The target is the ArnR1-like winged helix-turn-helix domain-containing protein from Methanothrix.

Target sequence: MNQKRRTNDIIASEILKLCMNGASKTRIIHKANLNFLSAKSHIESLMNNGLMEAVPTGSKVIYRTTPKGAELSRVFGQFHSEIDKLFSYA

Starting minibinder sequence: SEEMKKRLKKLKKLASEIEKILEKILKELAKEGKIEAVEQLLDFMDDALDSFDEIFDEIEEMIEEEEKKQ

This is the structural model for those sequences.
């Protein structure tokens, strides 16, 4: 397990959580601590799998987590939370 | 410790739920003929499940070490 880097499932879970009420690509990059190329790759994958959708809002695009994405994000969130509790840093 | 064993059991249950959700998505993508999305999801599943197994092995070793100290 790479202790210094987030795995793809952690990143996906964070993006899905951020987009529950909608988020721009710039907000995703900033809040999830991604670079532009990584954010593009993750967003495209999540949309291709039906976990997230692009919603045109005026002159910009908002990314919103779908109901299926929310279901997955909830269970991943619980999984990651239990791991954090086991490996919590004192 | 019993606390670590309880948390490991819960982690395995959550991993099973994640796998079931991913399999449901996989079946839907396959029915729609989205072959590239199917391949992407299978790669993601492989990586995630391997990561989960490594975590479970690590936790099991931690439990064994605790029991040796007692």
């Amino acid at each position: 397990m790479n202790q210094k880097r987030r795995t793809n499932d952690i990143i996906a879970s964070e993006i899905l959580k951020l987009c529950m009420n909608g988020a721009s690509k710039t907000r995703i990059i900033h809040k999830a601590n991604l670079n532009f190329l990584s954010a593009k790759s993750h967003i495209e994958s999540l949309m291709n799998n039906g976990l997230m959708e692009a919603v045109p809002t005026g002159s910009k695009v908002i990314y919103r987590t779908t109901p299926k994405g929310a279901e997955l994000s909830r269970v991943f969130g619980q999984f990651h939370s239990e791991i954090d509790k086991l490996f919590s840093y004192a | 410790s019993e606390e670590m064993k309880k948390r490991l059991k819960k982690l395995k249950k959550l991993a099973s739920e994640i796998e079931k959700i991913l399999e449901k998505i996989l079946k839907e993508l396959a029915k729609e003929g989205k072959i590239e999305a199917v391949e992407q999801l299978l790669d993601f599943m492989d990586d995630a499940l391997d990561s989960f197994d490594e975590i479970f092995d690590e936790i099991e070793e931690m439990i064994e070490e605790e029991e040796k100290k007692q």

All the structures and outcomes described here are computed predictions, and none has been measured in an experiment.

## Step 1: Glu17 and Glu54

Mutating binder glutamate 17 to isoleucine and glutamate 54 to phenylalanine leaves computed binding about level, so the starting design remains the incumbent. In helix 1, Ile17 lies against target Val75 as the glutamate did, although binder Ile21 loses that valine. Position 54, in helix 2, has no lasting target contact either way.

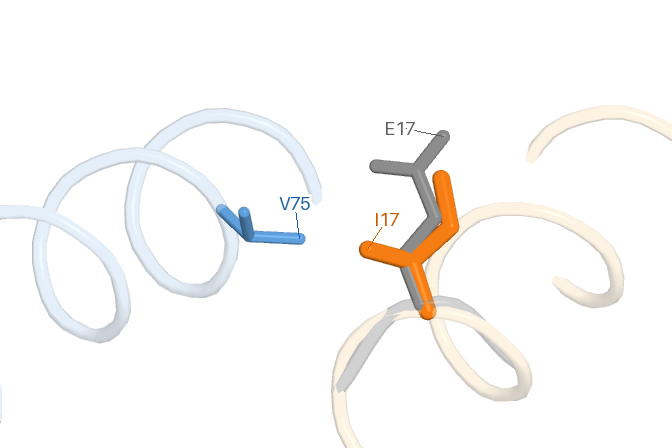
Glutamate 17 to isoleucine beside target Val75, with the old side chain in gray, the new one in orange and the target in blue. Dashes in these pictures mark polar contacts in a single prediction; a bond that most other predictions lack is treated as absent in the text.

## Step 2: Leu22 and Phe56

Leucine 22 to arginine, with phenylalanine 56 to tyrosine, is predicted to weaken binding greatly. Binder Leu22 rests on target Leu72, a contact the arginine gives up, while Tyr56 still meets target Phe79. Charge in a nonpolar patch is the likely problem, though the new hydroxyl may share the blame.

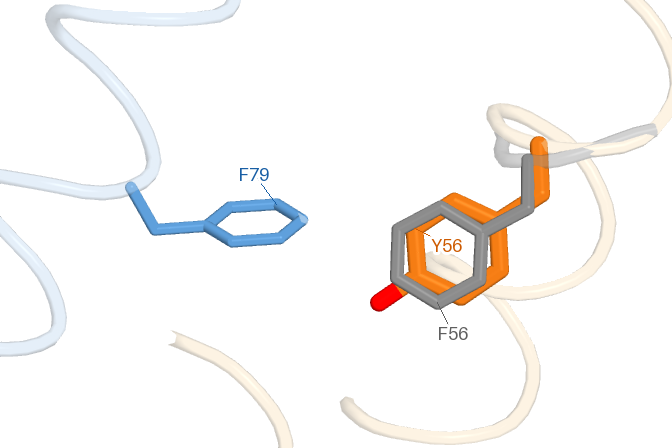
Phenylalanine 56 to tyrosine, next to target Phe79.

## Step 3: Leu11

On its own, leucine 11 to phenylalanine underperforms badly in silico. The leucine projects from helix 1 among target Phe79, Glu82 and Ile83, and the mutant binder cannot be placed reliably. Since both side chains are hydrophobic, the ring is probably too bulky for this space.

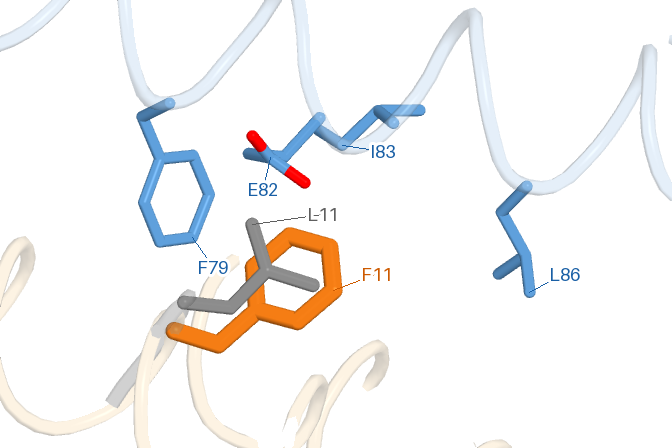
Leucine 11 to phenylalanine, among target Phe79, Glu82, Ile83 and Leu86.

## Step 4: Phe52 and Glu54

With phenylalanine 52 to leucine and glutamate 54 to aspartate, computed binding goes down sharply. No convincing bound arrangement remains. In the incumbent, Phe52 joins target Phe76 and Phe79 in an aromatic cluster, while Glu54 has no steady partner, making the lost ring the likelier cause.

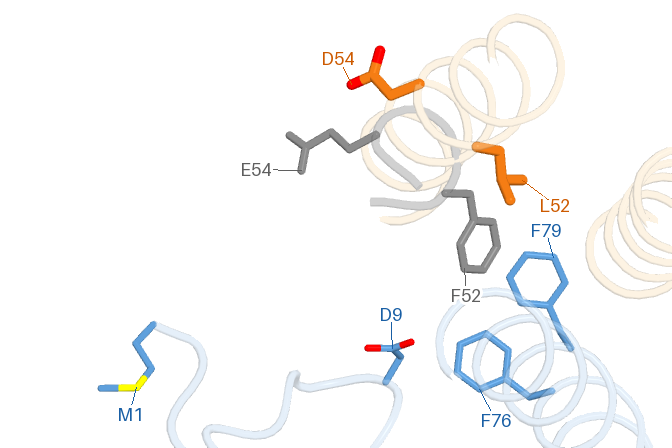
Phenylalanine 52 to leucine and glutamate 54 to aspartate, with target Asp9, Phe76 and Phe79.

## Step 5: Arg7 and Leu11

Arginine 7 to glutamate plus leucine 11 to asparagine is far inferior by the score. Binder Arg7 forms a salt bridge with target Glu82, whereas Glu7 brings two negative charges together. The polar Asn11 still touches target Glu82 and Ile83 but loses Phe79. Either mutation could account for the drop.

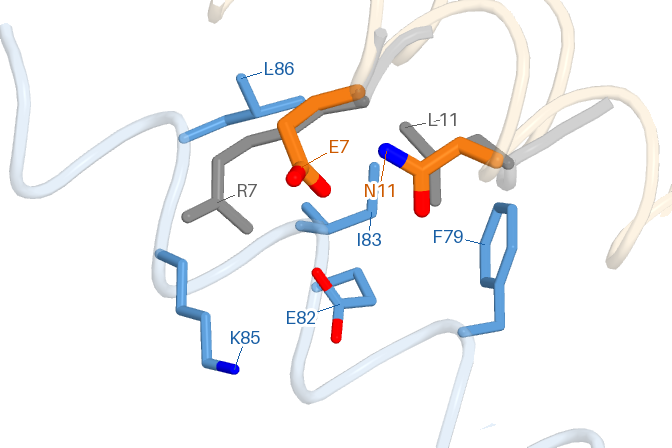
Arginine 7 to glutamate and leucine 11 to asparagine, facing target Phe79, Glu82, Ile83, Lys85 and Leu86.

## Step 6: Phe44 and Glu58

Together, phenylalanine 44 to isoleucine and glutamate 58 to serine are predicted to be harmless but no help, and the incumbent stays. Ile44 keeps target Asp9 but loses Asn8 and Phe76, and Ser58 lets go of target Phe87. New contacts may compensate, including a hydrogen bond from binder Asp47 to the backbone of target Asn8.

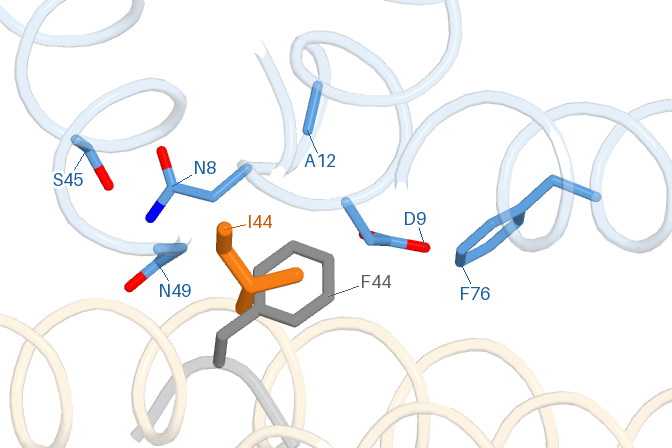
Phenylalanine 44 to isoleucine, near target Asn8, Asp9, Ala12 and Phe76.

## Step 7: Leu11 and Glu17

Changing leucine 11 to aspartate and glutamate 17 to glycine is predicted to be very harmful. The complex is too uncertain for its contacts to be read. Plausibly, a carboxylate is unwelcome beside target Phe79 and the acidic Glu82, while glycine removes the side chain covering target Val75 and may loosen the helix.

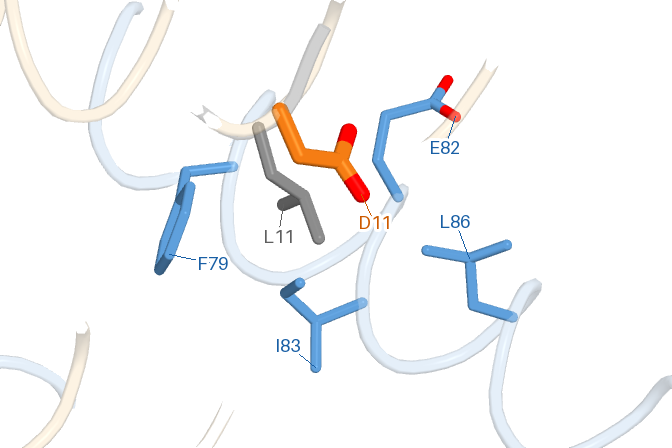
Leucine 11 to aspartate, with target Phe79, Glu82, Ile83 and Leu86.

## Step 8: Glu3 and Ala15

Glutamate 3 to aspartate with alanine 15 to serine outperforms the starting design in silico and becomes the incumbent. The contacts do not explain why. Before and after, binder position 3 has no stable target partner and position 15 only grazes target Phe79.

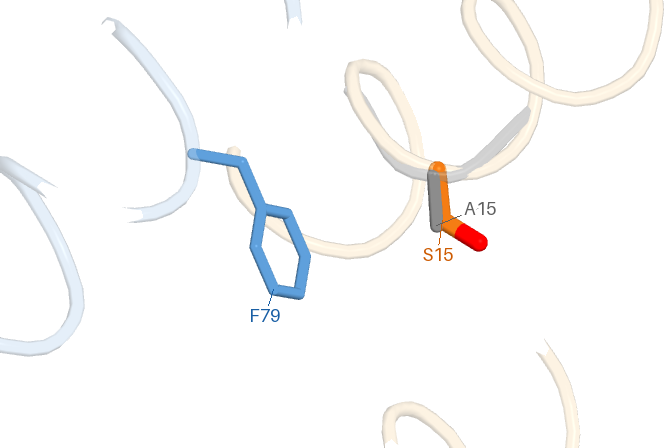
Alanine 15 to serine, beside target Phe79.

## Step 9: Leu14 and Gln40

Computed binding falls steeply on mutating leucine 14 to alanine and glutamine 40 to arginine. The binder no longer has a dependable placement. Its Leu14 normally covers target Gln78 and Phe79, while Gln40 merely brushes target Asn48, so lost hydrophobic packing is the more natural explanation.

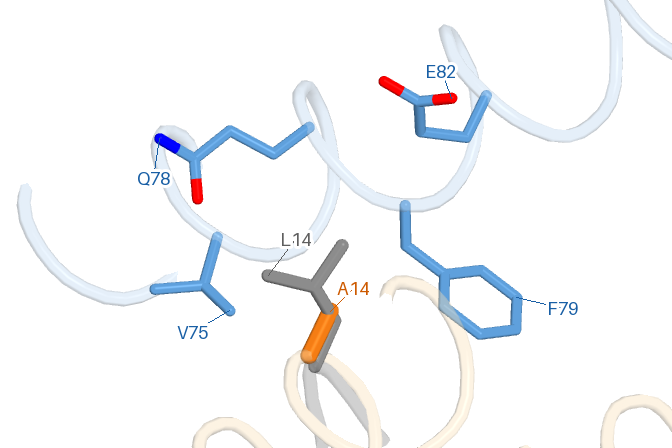
Leucine 14 to alanine, opposite target Val75, Gln78, Phe79 and Glu82.

## Step 10: Leu41

Leucine 41 to glutamine is inferior to the incumbent by the score. Both side chains reach from helix 2 to target Asn49, and the glutamine even adds a hydrogen bond to it. That bond may not repay the cost of taking an amide out of water.

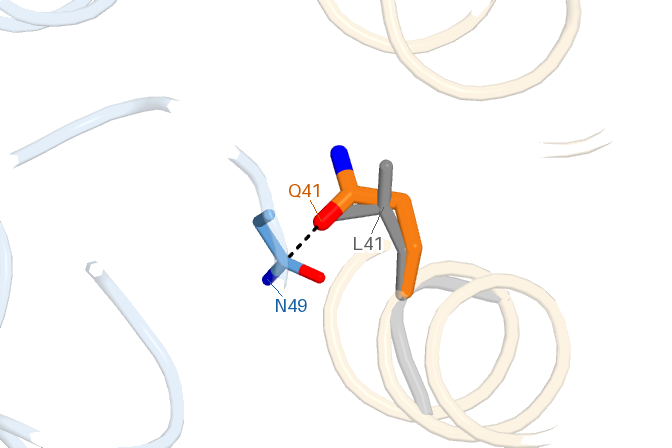
Leucine 41 to glutamine, next to target Asn49.

## Step 11: Ser51

Serine 51 to asparagine is predicted to strengthen binding, and it is carried forward. Where the serine had no consistent contact, Asn51 leans on target Thr7 and hydrogen-bonds to Asp9, which the neighbouring binder Phe52 now touches too. The longer side chain seems to bring a hydrogen-bond donor within reach of this polar patch.

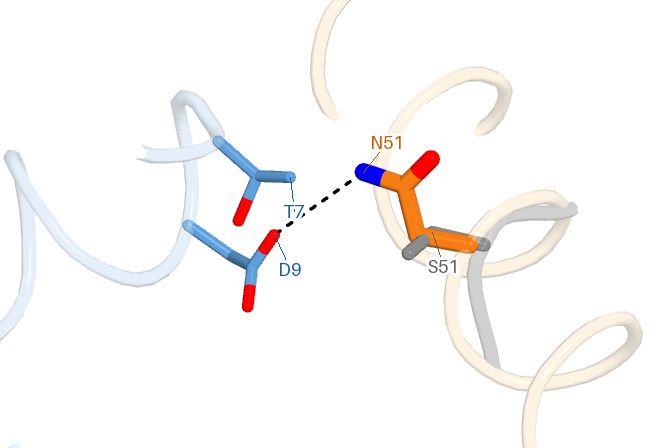
Serine 51 to asparagine, with target Thr7 and Asp9.

## Step 12: Glu17 and Phe44

The pairing of glutamate 17 to asparagine and phenylalanine 44 to valine underperforms by a wide margin in silico. Asn17 loses the incumbent's salt bridge to target Arg74 and most of its contact with Val75. Val44 holds none of the ring's target partners, Asn8, Asp9, Ala12 and Phe76. Binder Asn51 also disengages, suggesting that the damage spreads along helix 2.

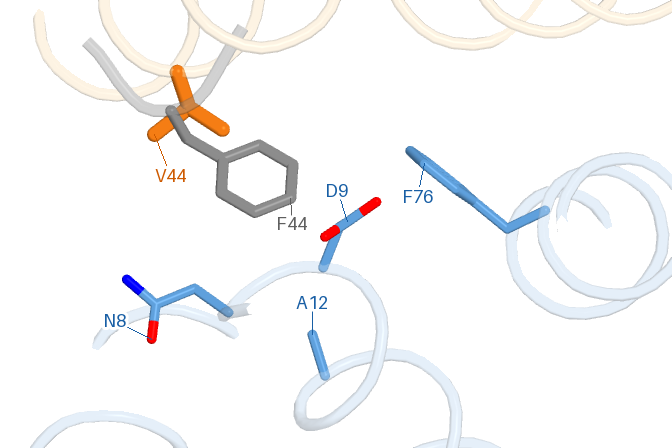
Phenylalanine 44 to valine, near target Asn8, Asp9, Ala12 and Phe76.

## Step 13: Ala37

Alanine 37 to aspartate sends computed binding down. The alanine skims target Asn48 and Asn49, and the aspartate sits more fully against Asn48. However, binder Ile25 replaces Leu41 against target Asn49, and binder Asn51 loses its hydrogen bond to target Asp9. The larger, charged residue may shift how helix 2 sits.

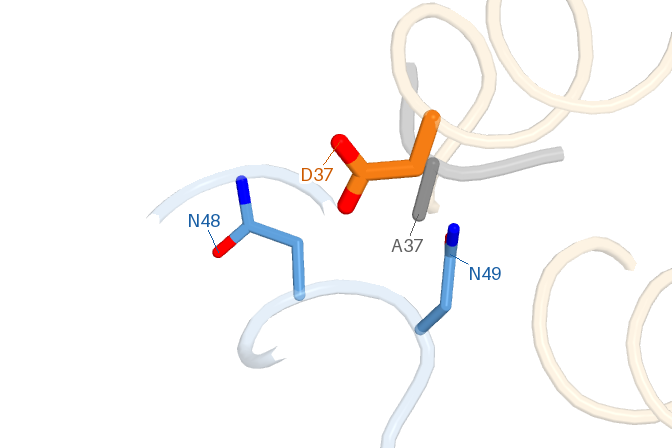
Alanine 37 to aspartate, beside target Asn48 and Asn49.

## Step 14: Asn51

Lengthening asparagine 51 to glutamine is predicted to be harmful. The hydrogen bond moves from target Asp9 to Thr7, and binder Ala48 and Phe52 both lose touch with that aspartate. With serine also less favored, this position appears to need an amide of just the reach that asparagine offers.

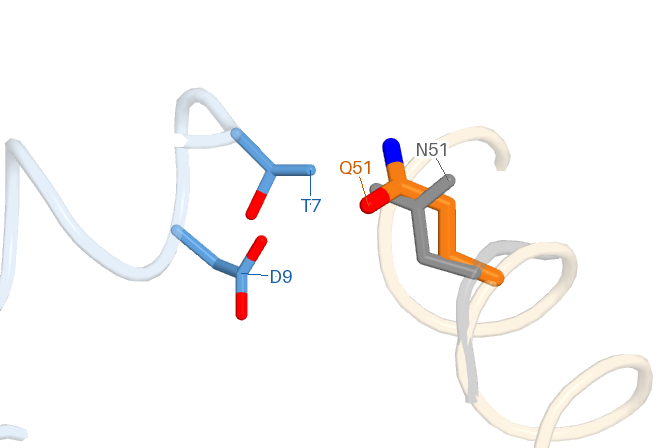
Asparagine 51 to glutamine, with target Thr7 and Asp9.

## Step 15: Leu11 and Ile55

Leucine 11 to alanine with isoleucine 55 to aspartate is superior by the score, giving a new incumbent. Ala11 keeps target Phe79 but releases Glu82 and Ile83, while Asp55 keeps target Ile83 and adds Phe87. At the start of helix 1, binder Asp3 gains a hydrogen bond to target Tyr89 and binder Met4 settles against the same residue, although binder Phe52 loses target Phe76.

A small nonpolar residue at position 11 may let the helix seat differently, which would fit the poor results with bulky or polar replacements. Neither mutation is tested alone, so the credit belongs to the pair.

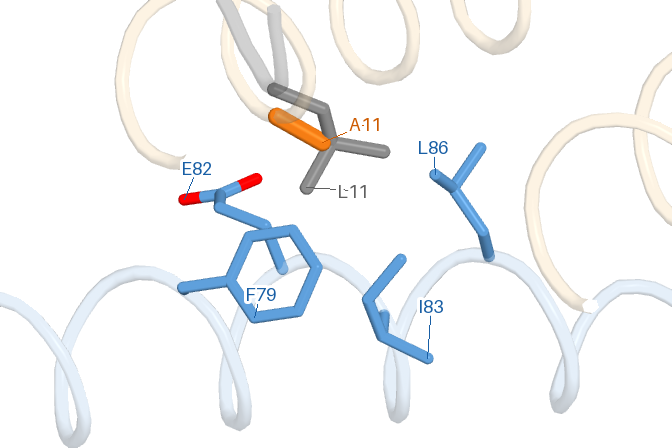
Leucine 11 to alanine, among target Phe79, Glu82, Ile83 and Leu86.

## Step 16: Leu8

Leucine 8 to phenylalanine makes little difference to computed binding and is not kept. The ring lies against target Leu86, which the leucine hardly reaches, and binder Gln40 gains a hydrogen bond to target Asn48. These additions apparently bring little net benefit.

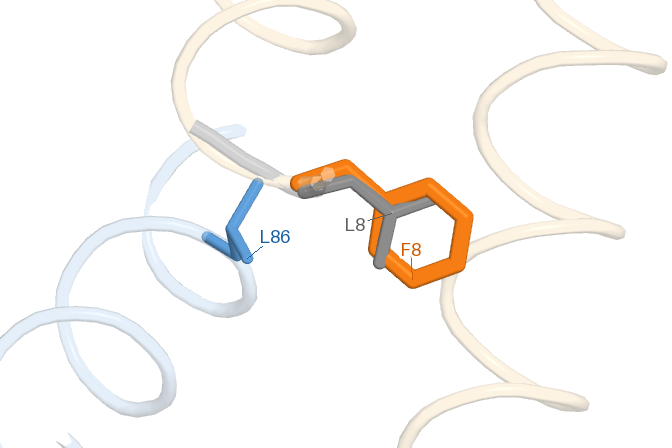
Leucine 8 to phenylalanine, next to target Leu86.

## Step 17: Leu22 and Phe44

Enlarging leucine 22 to phenylalanine and phenylalanine 44 to tryptophan is predicted to weaken binding. Phe22 adds target Phe76 to its contact with Leu72, and Trp44 trades target Asn8 and Phe76 for Leu46, Leu51 and Leu72. Meanwhile, binder Ile25 leaves target Leu51 and Lys68, and binder Asp47 loses its hydrogen bond to target Asn8. The two bigger side chains may be crowding out their neighbours.

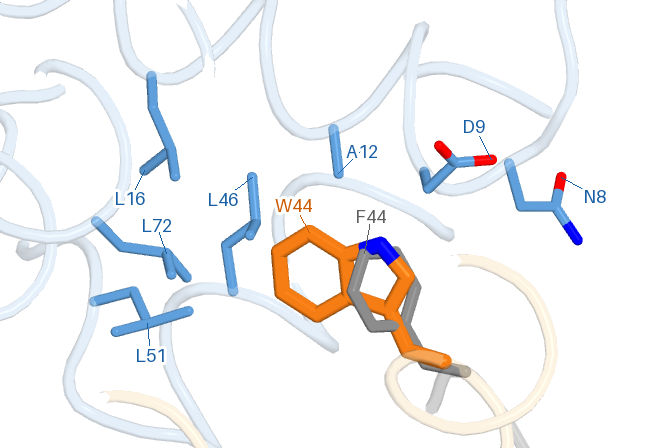
Phenylalanine 44 to tryptophan, with target Asp9, Ala12, Leu46, Leu51 and Leu72.

## Step 18: Leu8 and Gln40

A design carrying leucine 8 to isoleucine and glutamine 40 to phenylalanine underperforms in silico. Both residues make fuller contact, Ile8 with target Leu86 and Phe40 with target Asn48, and binder Lys24 gains a salt bridge to target Glu71. Losses elsewhere may outweigh the gains, as binder Asp3, Ile25 and Leu29 part from target Tyr89, Leu51 and Asn49, respectively.

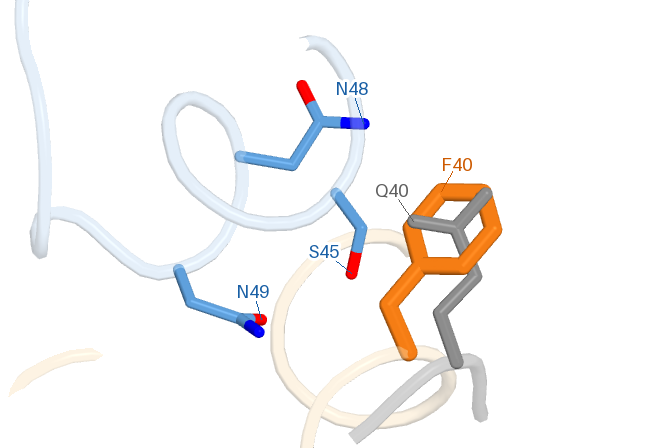
Glutamine 40 to phenylalanine, near target Ser45, Asn48 and Asn49.

## Step 19: Ser15 and Asp55

Serine 15 to alanine with aspartate 55 to glutamine is predicted to be neutral, and the incumbent stands. Ala15 still meets target Phe79, and Gln55 still meets target Ile83 and Phe87. Unless the mutations offset each other, neither the serine's hydroxyl nor the aspartate's charge seems essential.

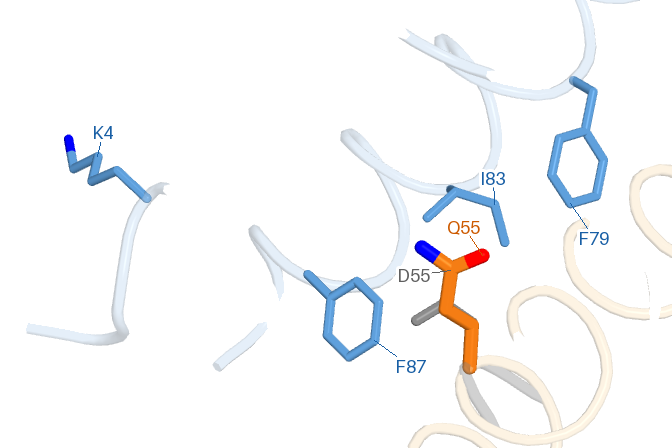
Aspartate 55 to glutamine, with target Lys4, Phe79, Ile83 and Phe87.

## The final design

The best design is the incumbent from step 15, which far outperforms the start in silico and has a confidently predicted interface. It carries glutamate 3 to aspartate, leucine 11 to alanine, alanine 15 to serine, serine 51 to asparagine and isoleucine 55 to aspartate.

Final sequence: SEDMKKRLKKAKKLSSEIEKILEKILKELAKEGKIEAVEQLLDFMDDALDNFDEDFDEIEEMIEEEEKKQ

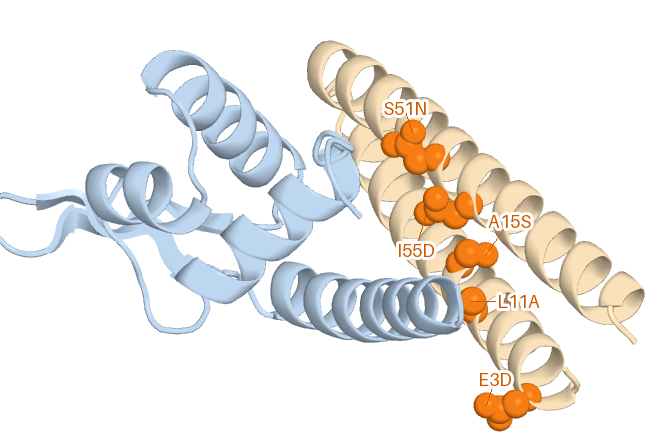
The whole final complex, with the target in pale blue, the binder in pale orange and the side chains that differ from the start as orange spheres.

## What this target wants from a binder

The predictions favor a hydrophobic face, formed by both binder helices, along the target stretch from Leu72 to Phe87. Helix 1 supplies the aliphatic Leu14, Ile18, Ile21 and Leu22. Helix 2 brings Phe44, Phe52 and Phe56 around target Phe76 and Phe79, with binder Ile59 and Met62 covering target Phe87. Binder position 11 does best with a nonpolar residue no larger than leucine, and position 41 prefers leucine to glutamine. Position 55 accepts polar side chains.

Around that core, the predictions favor well-placed polar partners. The clearest is binder Asn51, donating to target Asp9, the only gain traced to a single mutation. The final design also pairs its positive Arg7 and Lys10 with target Glu82, its Glu28 with target Lys68, and its Asp3 with target Tyr89.

They argue against an aromatic ring at binder position 11, aspartate at 37 and glutamine at 51. Less directly, because the mutations come in pairs, they disfavor an acid at 7, polar residues at 11, charge at 22, and shrinking Leu14 or Phe52. Phenylalanine is the safest choice at 44, where a design with isoleucine holds level but those with valine or tryptophan lose ground. An added contact is not enough to raise computed binding, particularly when existing ones are lost along the way.